User: How does this nanobody sit on its target, a tellurite resistance protein from Alphaproteobacteria?

Target: MSYVRWSRNVNSHKTPSNQRPEGLPDGVEPYRQSPVFTQDSVPDAFLQEHNTKDGVWAVIHVDSGKLFFEVPSTGTEKTLEAGDITVAEPVVPHRVEPIGAVSFWVEFWR

Starting nanobody, numbered sequentially like the target: EVQLVESGGGTVQPGGSLRLSCEVSGTIFGLYAMGWDRQAPGKQRELVATITSSGSTNYADSVKGRFAISRDKDKNTVYLEMNNLKPEDTAVYYCDVRTFDLREPEEHHSWGQGTQVTVSS

Expert: All structures and binding outcomes here are computational predictions, and none has been measured. CDR1 lies against the target's P35, F37, P43 and A45, while CDR2 hydrogen-bonds along target residues D40 to V42. CDR3 covers a largely hydrophobic patch that includes target F46 and F108. Each mutant is compared with the template, the best design so far.

User: What does L102S+E106D+E107I in CDR3 do?

Expert: It is predicted to weaken binding greatly, leaving no reliable pose. L102 rests against target A45, F46 and H50, which a small polar serine would probably cover poorly. E107 also touches target P35 and E106 grazes target R32, so the cause is uncertain.

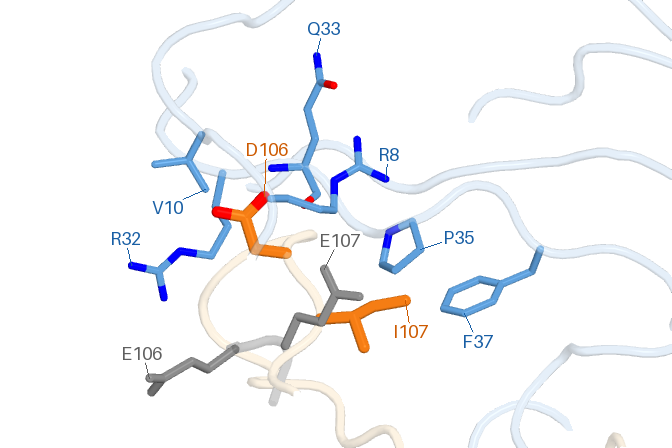
E107I and E106D overlaid on the template's pose near target R32 and P35, with old side chains gray, new ones orange and target residues blue. Throughout, dashed lines are the polar contacts of just the one model drawn; only those that persist from model to model count as bonds in the text.

User: And G30D+P105R?

Expert: Computed binding goes down sharply, and the binder cannot be placed with confidence. G30 only brushes target P43, but P105 sits against target Y31 and F108 and makes a backbone hydrogen bond to target R32. Arginine may be too long and charged for that aromatic surface.

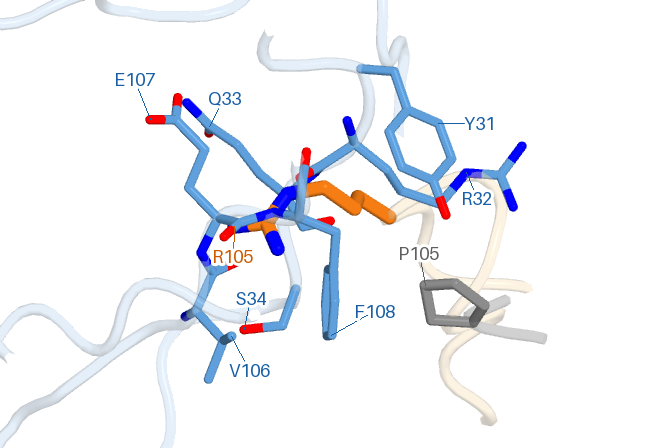
P105R overlaid on the template's pose near target Y31, R32 and F108.

User: What about F29S+A33L in CDR1?

Expert: Predicted binding is improved, and this becomes the template. S29 gives up most of the phenylalanine's contact with target A45, while L33 newly reaches target W6. The pose shifts, bringing framework L47 against target M1 and W6, though F100 leaves target F46. The gain may reflect this reseating.

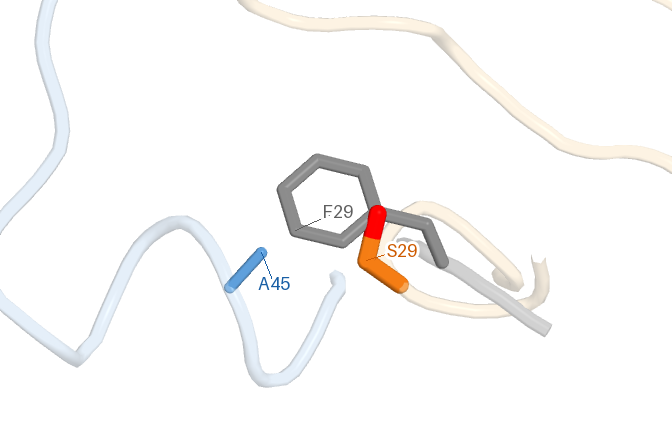
F29S beside target A45.

User: How does S53F+F100P+E106S fare?

Expert: It is expected to be a much weaker binder, with no dependable pose. S53 hydrogen-bonds to the target backbone from D40 to V42, and F100 lies across target S34, P35, F37 and F108. Proline would remove that aromatic cover and could bend CDR3. E106 has little contact to lose.

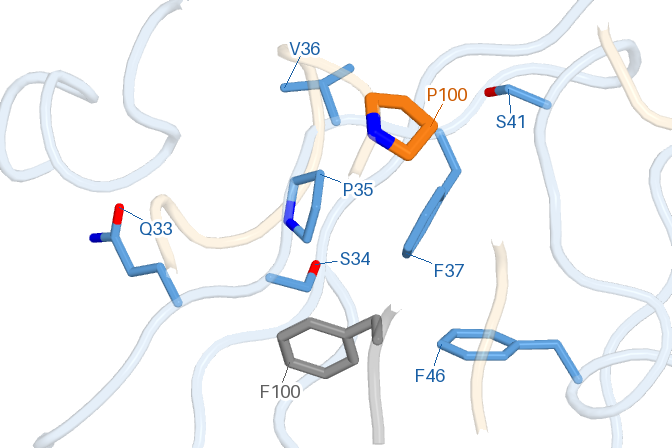
F100P overlaid on the template's pose near target S34, P35 and F37.

User: And T52K+R98P?

Expert: Predicted binding is greatly reduced, and the pose is uncertain. T52 fits against target D40 and S41, hydrogen-bonding to the D40 backbone, which a long lysine may be unable to copy. Proline would probably also forfeit R98's contact with target W6 and S7.

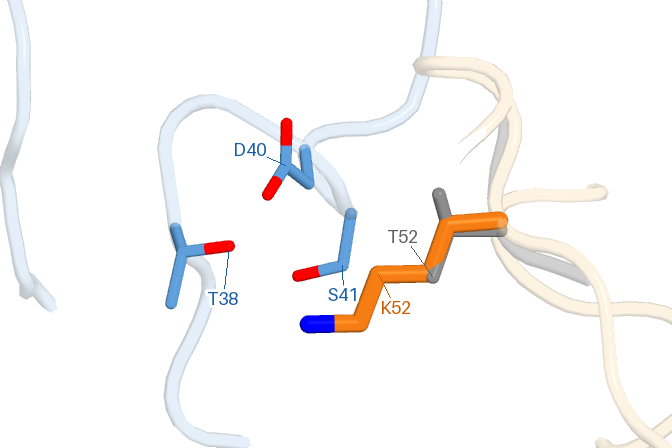
T52K overlaid on the template's pose near target D40 and S41.

User: What happens with S53R+S54G+S56A in CDR2?

Expert: This is predicted to strengthen binding and becomes the template. R53 keeps a hydrogen bond to the target's V42 backbone and adds a salt bridge to target D44. G54 and A56 lose the serines' side-chain bonds to target D40, but G54 keeps its backbone bond, so those hydroxyls appear dispensable. As the pose shifts, S29 bonds to the backbone of target D44 and A45, F100 regains target F46, and L33 leaves target W6.

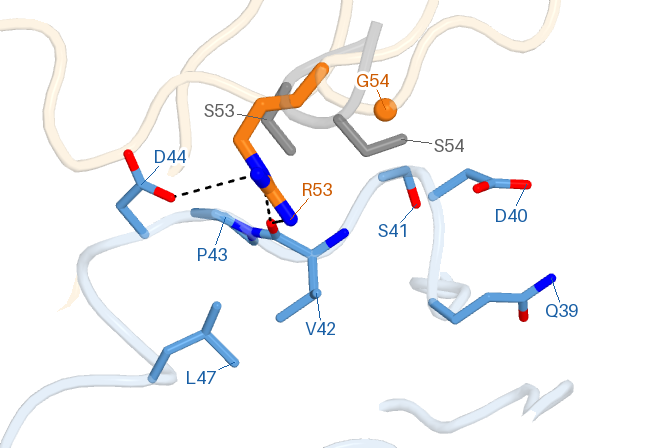
S53R and S54G beside target D40, V42 and D44.

User: What about S29T+F100Y+P105A?

Expert: Computed binding goes down. T29 loses the backbone bonds to target D44 and A45, and Y100 no longer reaches target F108, while A105 keeps the proline's contacts. Even these modest additions, a methyl and a hydroxyl, may disturb a close fit.

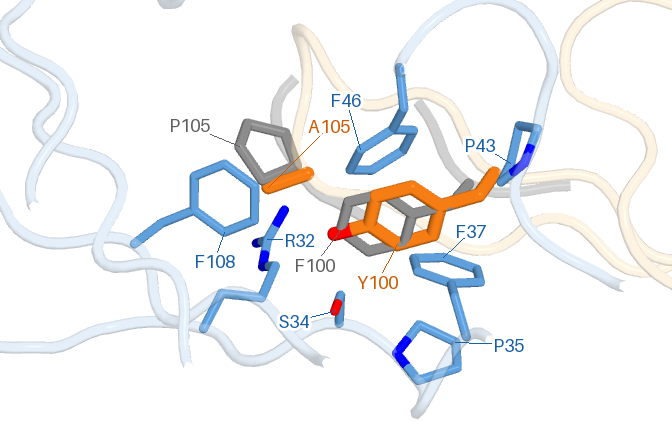
F100Y and P105A near target R32, F37 and F108.

User: And R53M+R103A?

Expert: The mutant is expected to be a weaker binder. M53 gains a backbone bond to target D40 but loses the salt bridge to target D44. A103 gives up a hydrogen bond to target N51 and forms a backbone one to target K53. S29 also loses its bond to target D44, so the cost may be spread over several loops.

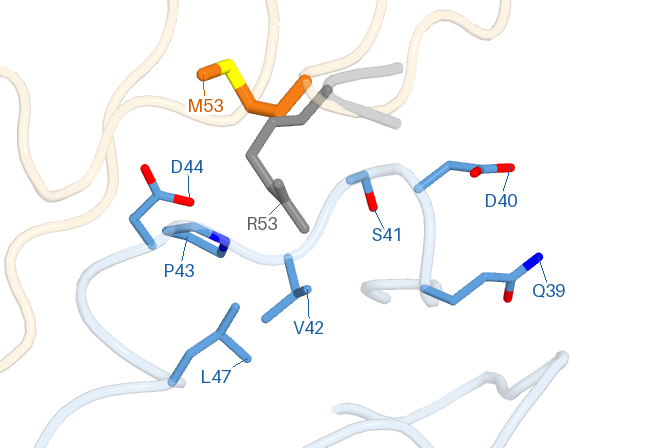
R53M near target D40 and D44.

User: How about P105E+E107I?

Expert: Predicted binding is reduced. E105 keeps the proline's contacts and adds a hydrogen bond to target Y31, and I107 still touches target P35. Nearby, E106 gains a salt bridge to target R32, but R103 and E104 lose contacts with target N51 and K53. Losing proline's rigidity may rearrange the loop.

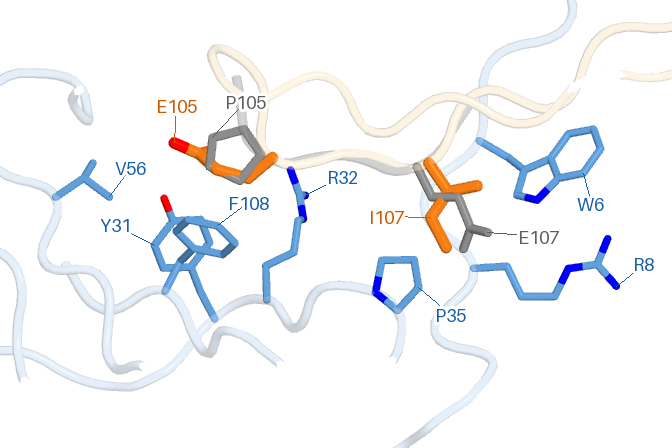
P105E and E107I near target Y31, R32 and P35.

User: What does Y32G+T52V do?

Expert: It is predicted to weaken binding severely, and no convincing pose emerges. Glycine removes the Y32 ring that covers target P35, F37 and P43. Valine matches threonine's shape but lacks the hydroxyl for bonding to the target's D40 backbone. Either loss could be responsible.

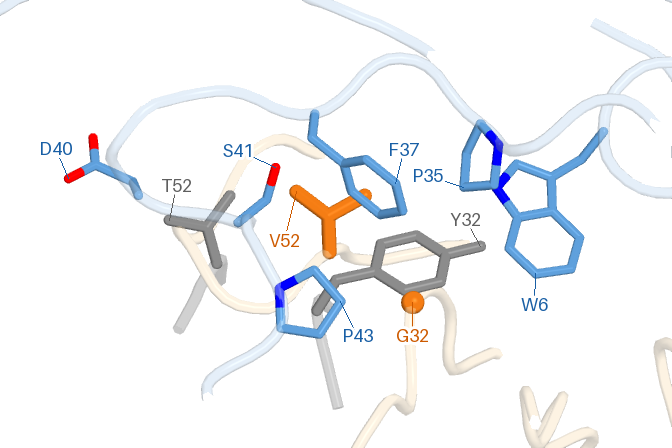
Y32G and T52V near target P35, F37 and D40.

User: And S29F+L102I+P105G?

Expert: Computed binding goes down steeply. F29 touches target A45 but loses the backbone bonds there and at target D44. I102 keeps leucine's partners, whereas G105 retains only its backbone bond to target R32 and leaves target F108. Glycine may also loosen CDR3.

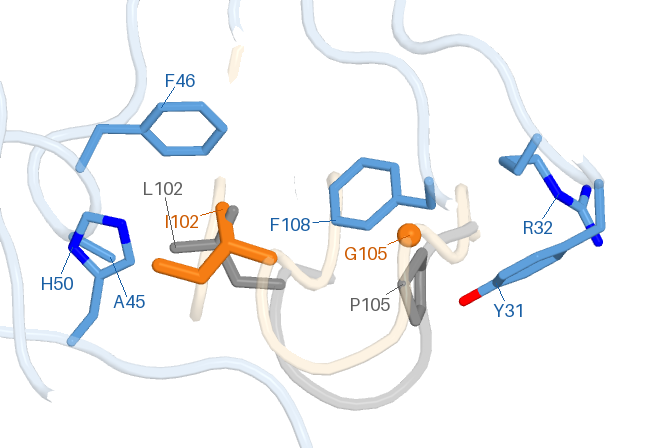
L102I and P105G near target R32, F46 and F108.

User: What about L31F+S110G?

Expert: This is expected to be a far weaker binder. Both positions only skim the target before and after, so their own contacts do not explain it. The pose shifts, and S29 and R103 lose hydrogen bonds to target D44 and N51, suggesting an indirect effect.

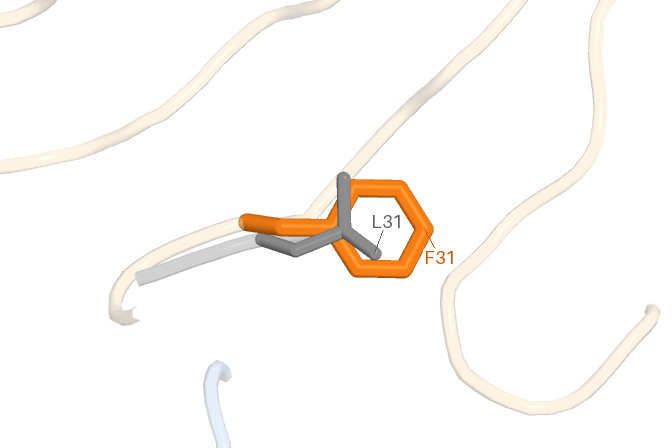
L31F, with no target residue close enough to be drawn.

User: How does Y32R+P105F fare?

Expert: Predicted binding is much reduced, with no trustworthy pose. Arginine puts a charge where tyrosine meets the nonpolar target residues P35, F37 and P43. Phenylalanine could complement target F108, but cannot constrain the backbone as P105 does.

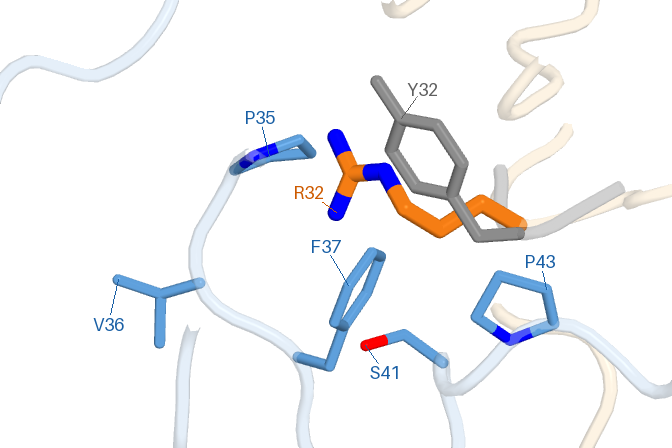
Y32R near target P35, F37 and P43.

User: And R103N+E107T?

Expert: The pair is predicted to weaken binding substantially. N103 trades arginine's bond to target N51 for bonds to the backbone of target N51 and K53. T107 pulls back from target P35, and E104 loses its close fit against target K53. These small changes hardly explain so large a drop.

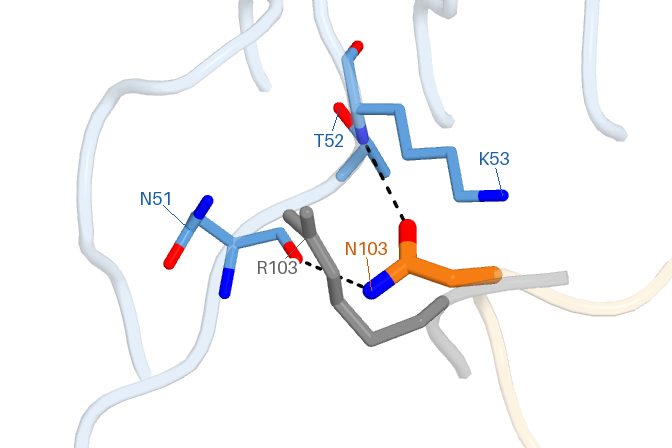
R103N beside target N51, T52 and K53.

User: What happens with L31A+L33R+R53P?

Expert: Computed binding goes up, giving a new template. P53 settles against target S41, abandoning arginine's bonds to target V42 and D44, so that salt bridge is not essential. Position 31 stays marginal, and position 33 still has no steady contact. R103 gains a backbone bond to target K53, while F100 leaves target F46. Proline may stiffen CDR2 usefully, but the mutations cannot be credited separately.

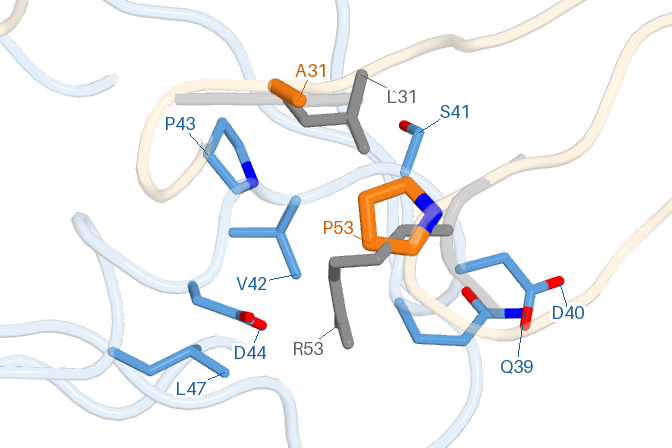
R53P and L31A near target S41, P43 and D44.

User: What about L102F+R103N?

Expert: It is expected to be a stronger binder and becomes the template. F102 leaves target A45, keeps target F46 and H50, and reaches target N51, T52, A58, H94, V106 and F108. The ring seems to fill a pocket that leucine only enters. N103 keeps the backbone bond to target K53 and adds a bond to the target's N51 backbone. R103N also appeared in a much poorer mutant, so its value is unclear.

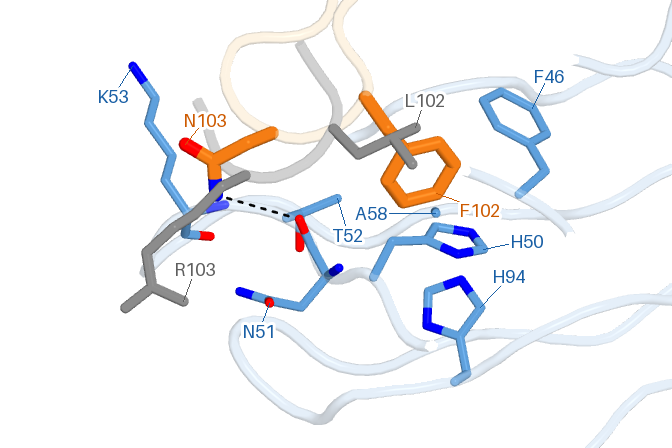
L102F and R103N among target F46, H50, N51 and H94.

User: And Y32L+P105T?

Expert: Predicted binding is reduced, so the template stays. L32 keeps target S41 but loses target P35, F37 and P43, probably because it lacks the broad ring. T105 adds hydrogen bonds to target Y31 and R32, yet N103 loses its bonds to target N51 and K53.

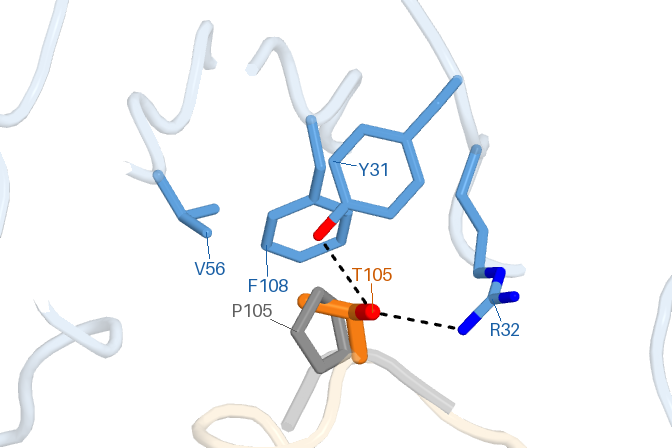
P105T near target Y31, R32 and F108.

User: Which design is best overall?

Expert: The one carrying F29S+L31A+A33R+S53P+S54G+S56A+L102F+R103N. Its interface is confidently modelled, and its predicted binding is greatly improved over the start.

Final nanobody: EVQLVESGGGTVQPGGSLRLSCEVSGTISGAYRMGWDRQAPGKQRELVATITPGGATNYADSVKGRFAISRDKDKNTVYLEMNNLKPEDTAVYYCDVRTFDFNEPEEHHSWGQGTQVTVSS

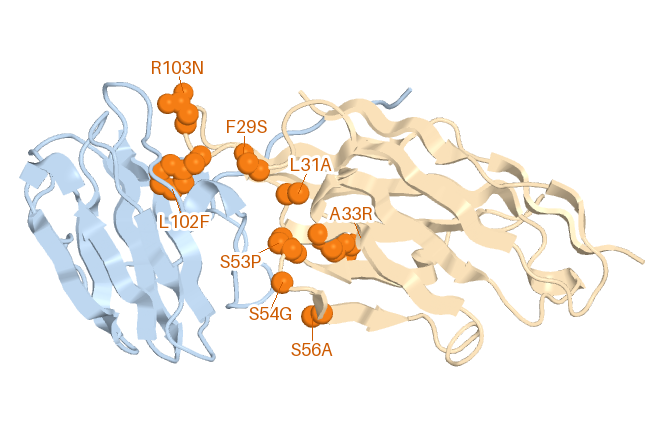
The final complex, with the target pale blue, the binder pale orange and side chains that differ from the start as orange spheres.

User: What does this target want from a binder?

Expert: The predictions favor aromatic rings on its hydrophobic surfaces: Y32 over target P35, F37 and P43, F100 across target F37, F46 and F108, and F102 in the pocket by target H50 and H94. They also favor compact residues that bond to its backbone: S29 at target D44 and A45, T52 and G54 at target D40, and N103 at target N51 and K53. P105 sits against target F108, and E104 offers a negative charge to target K53. Position 53 is more permissive, accepting serine, arginine or proline.

They disfavor replacing Y32, T52, F100, P105 or E107, or enlarging S29, although these mutations always came with others. Extra hydrogen bonds at one position are no sure gain when neighboring residues lose theirs.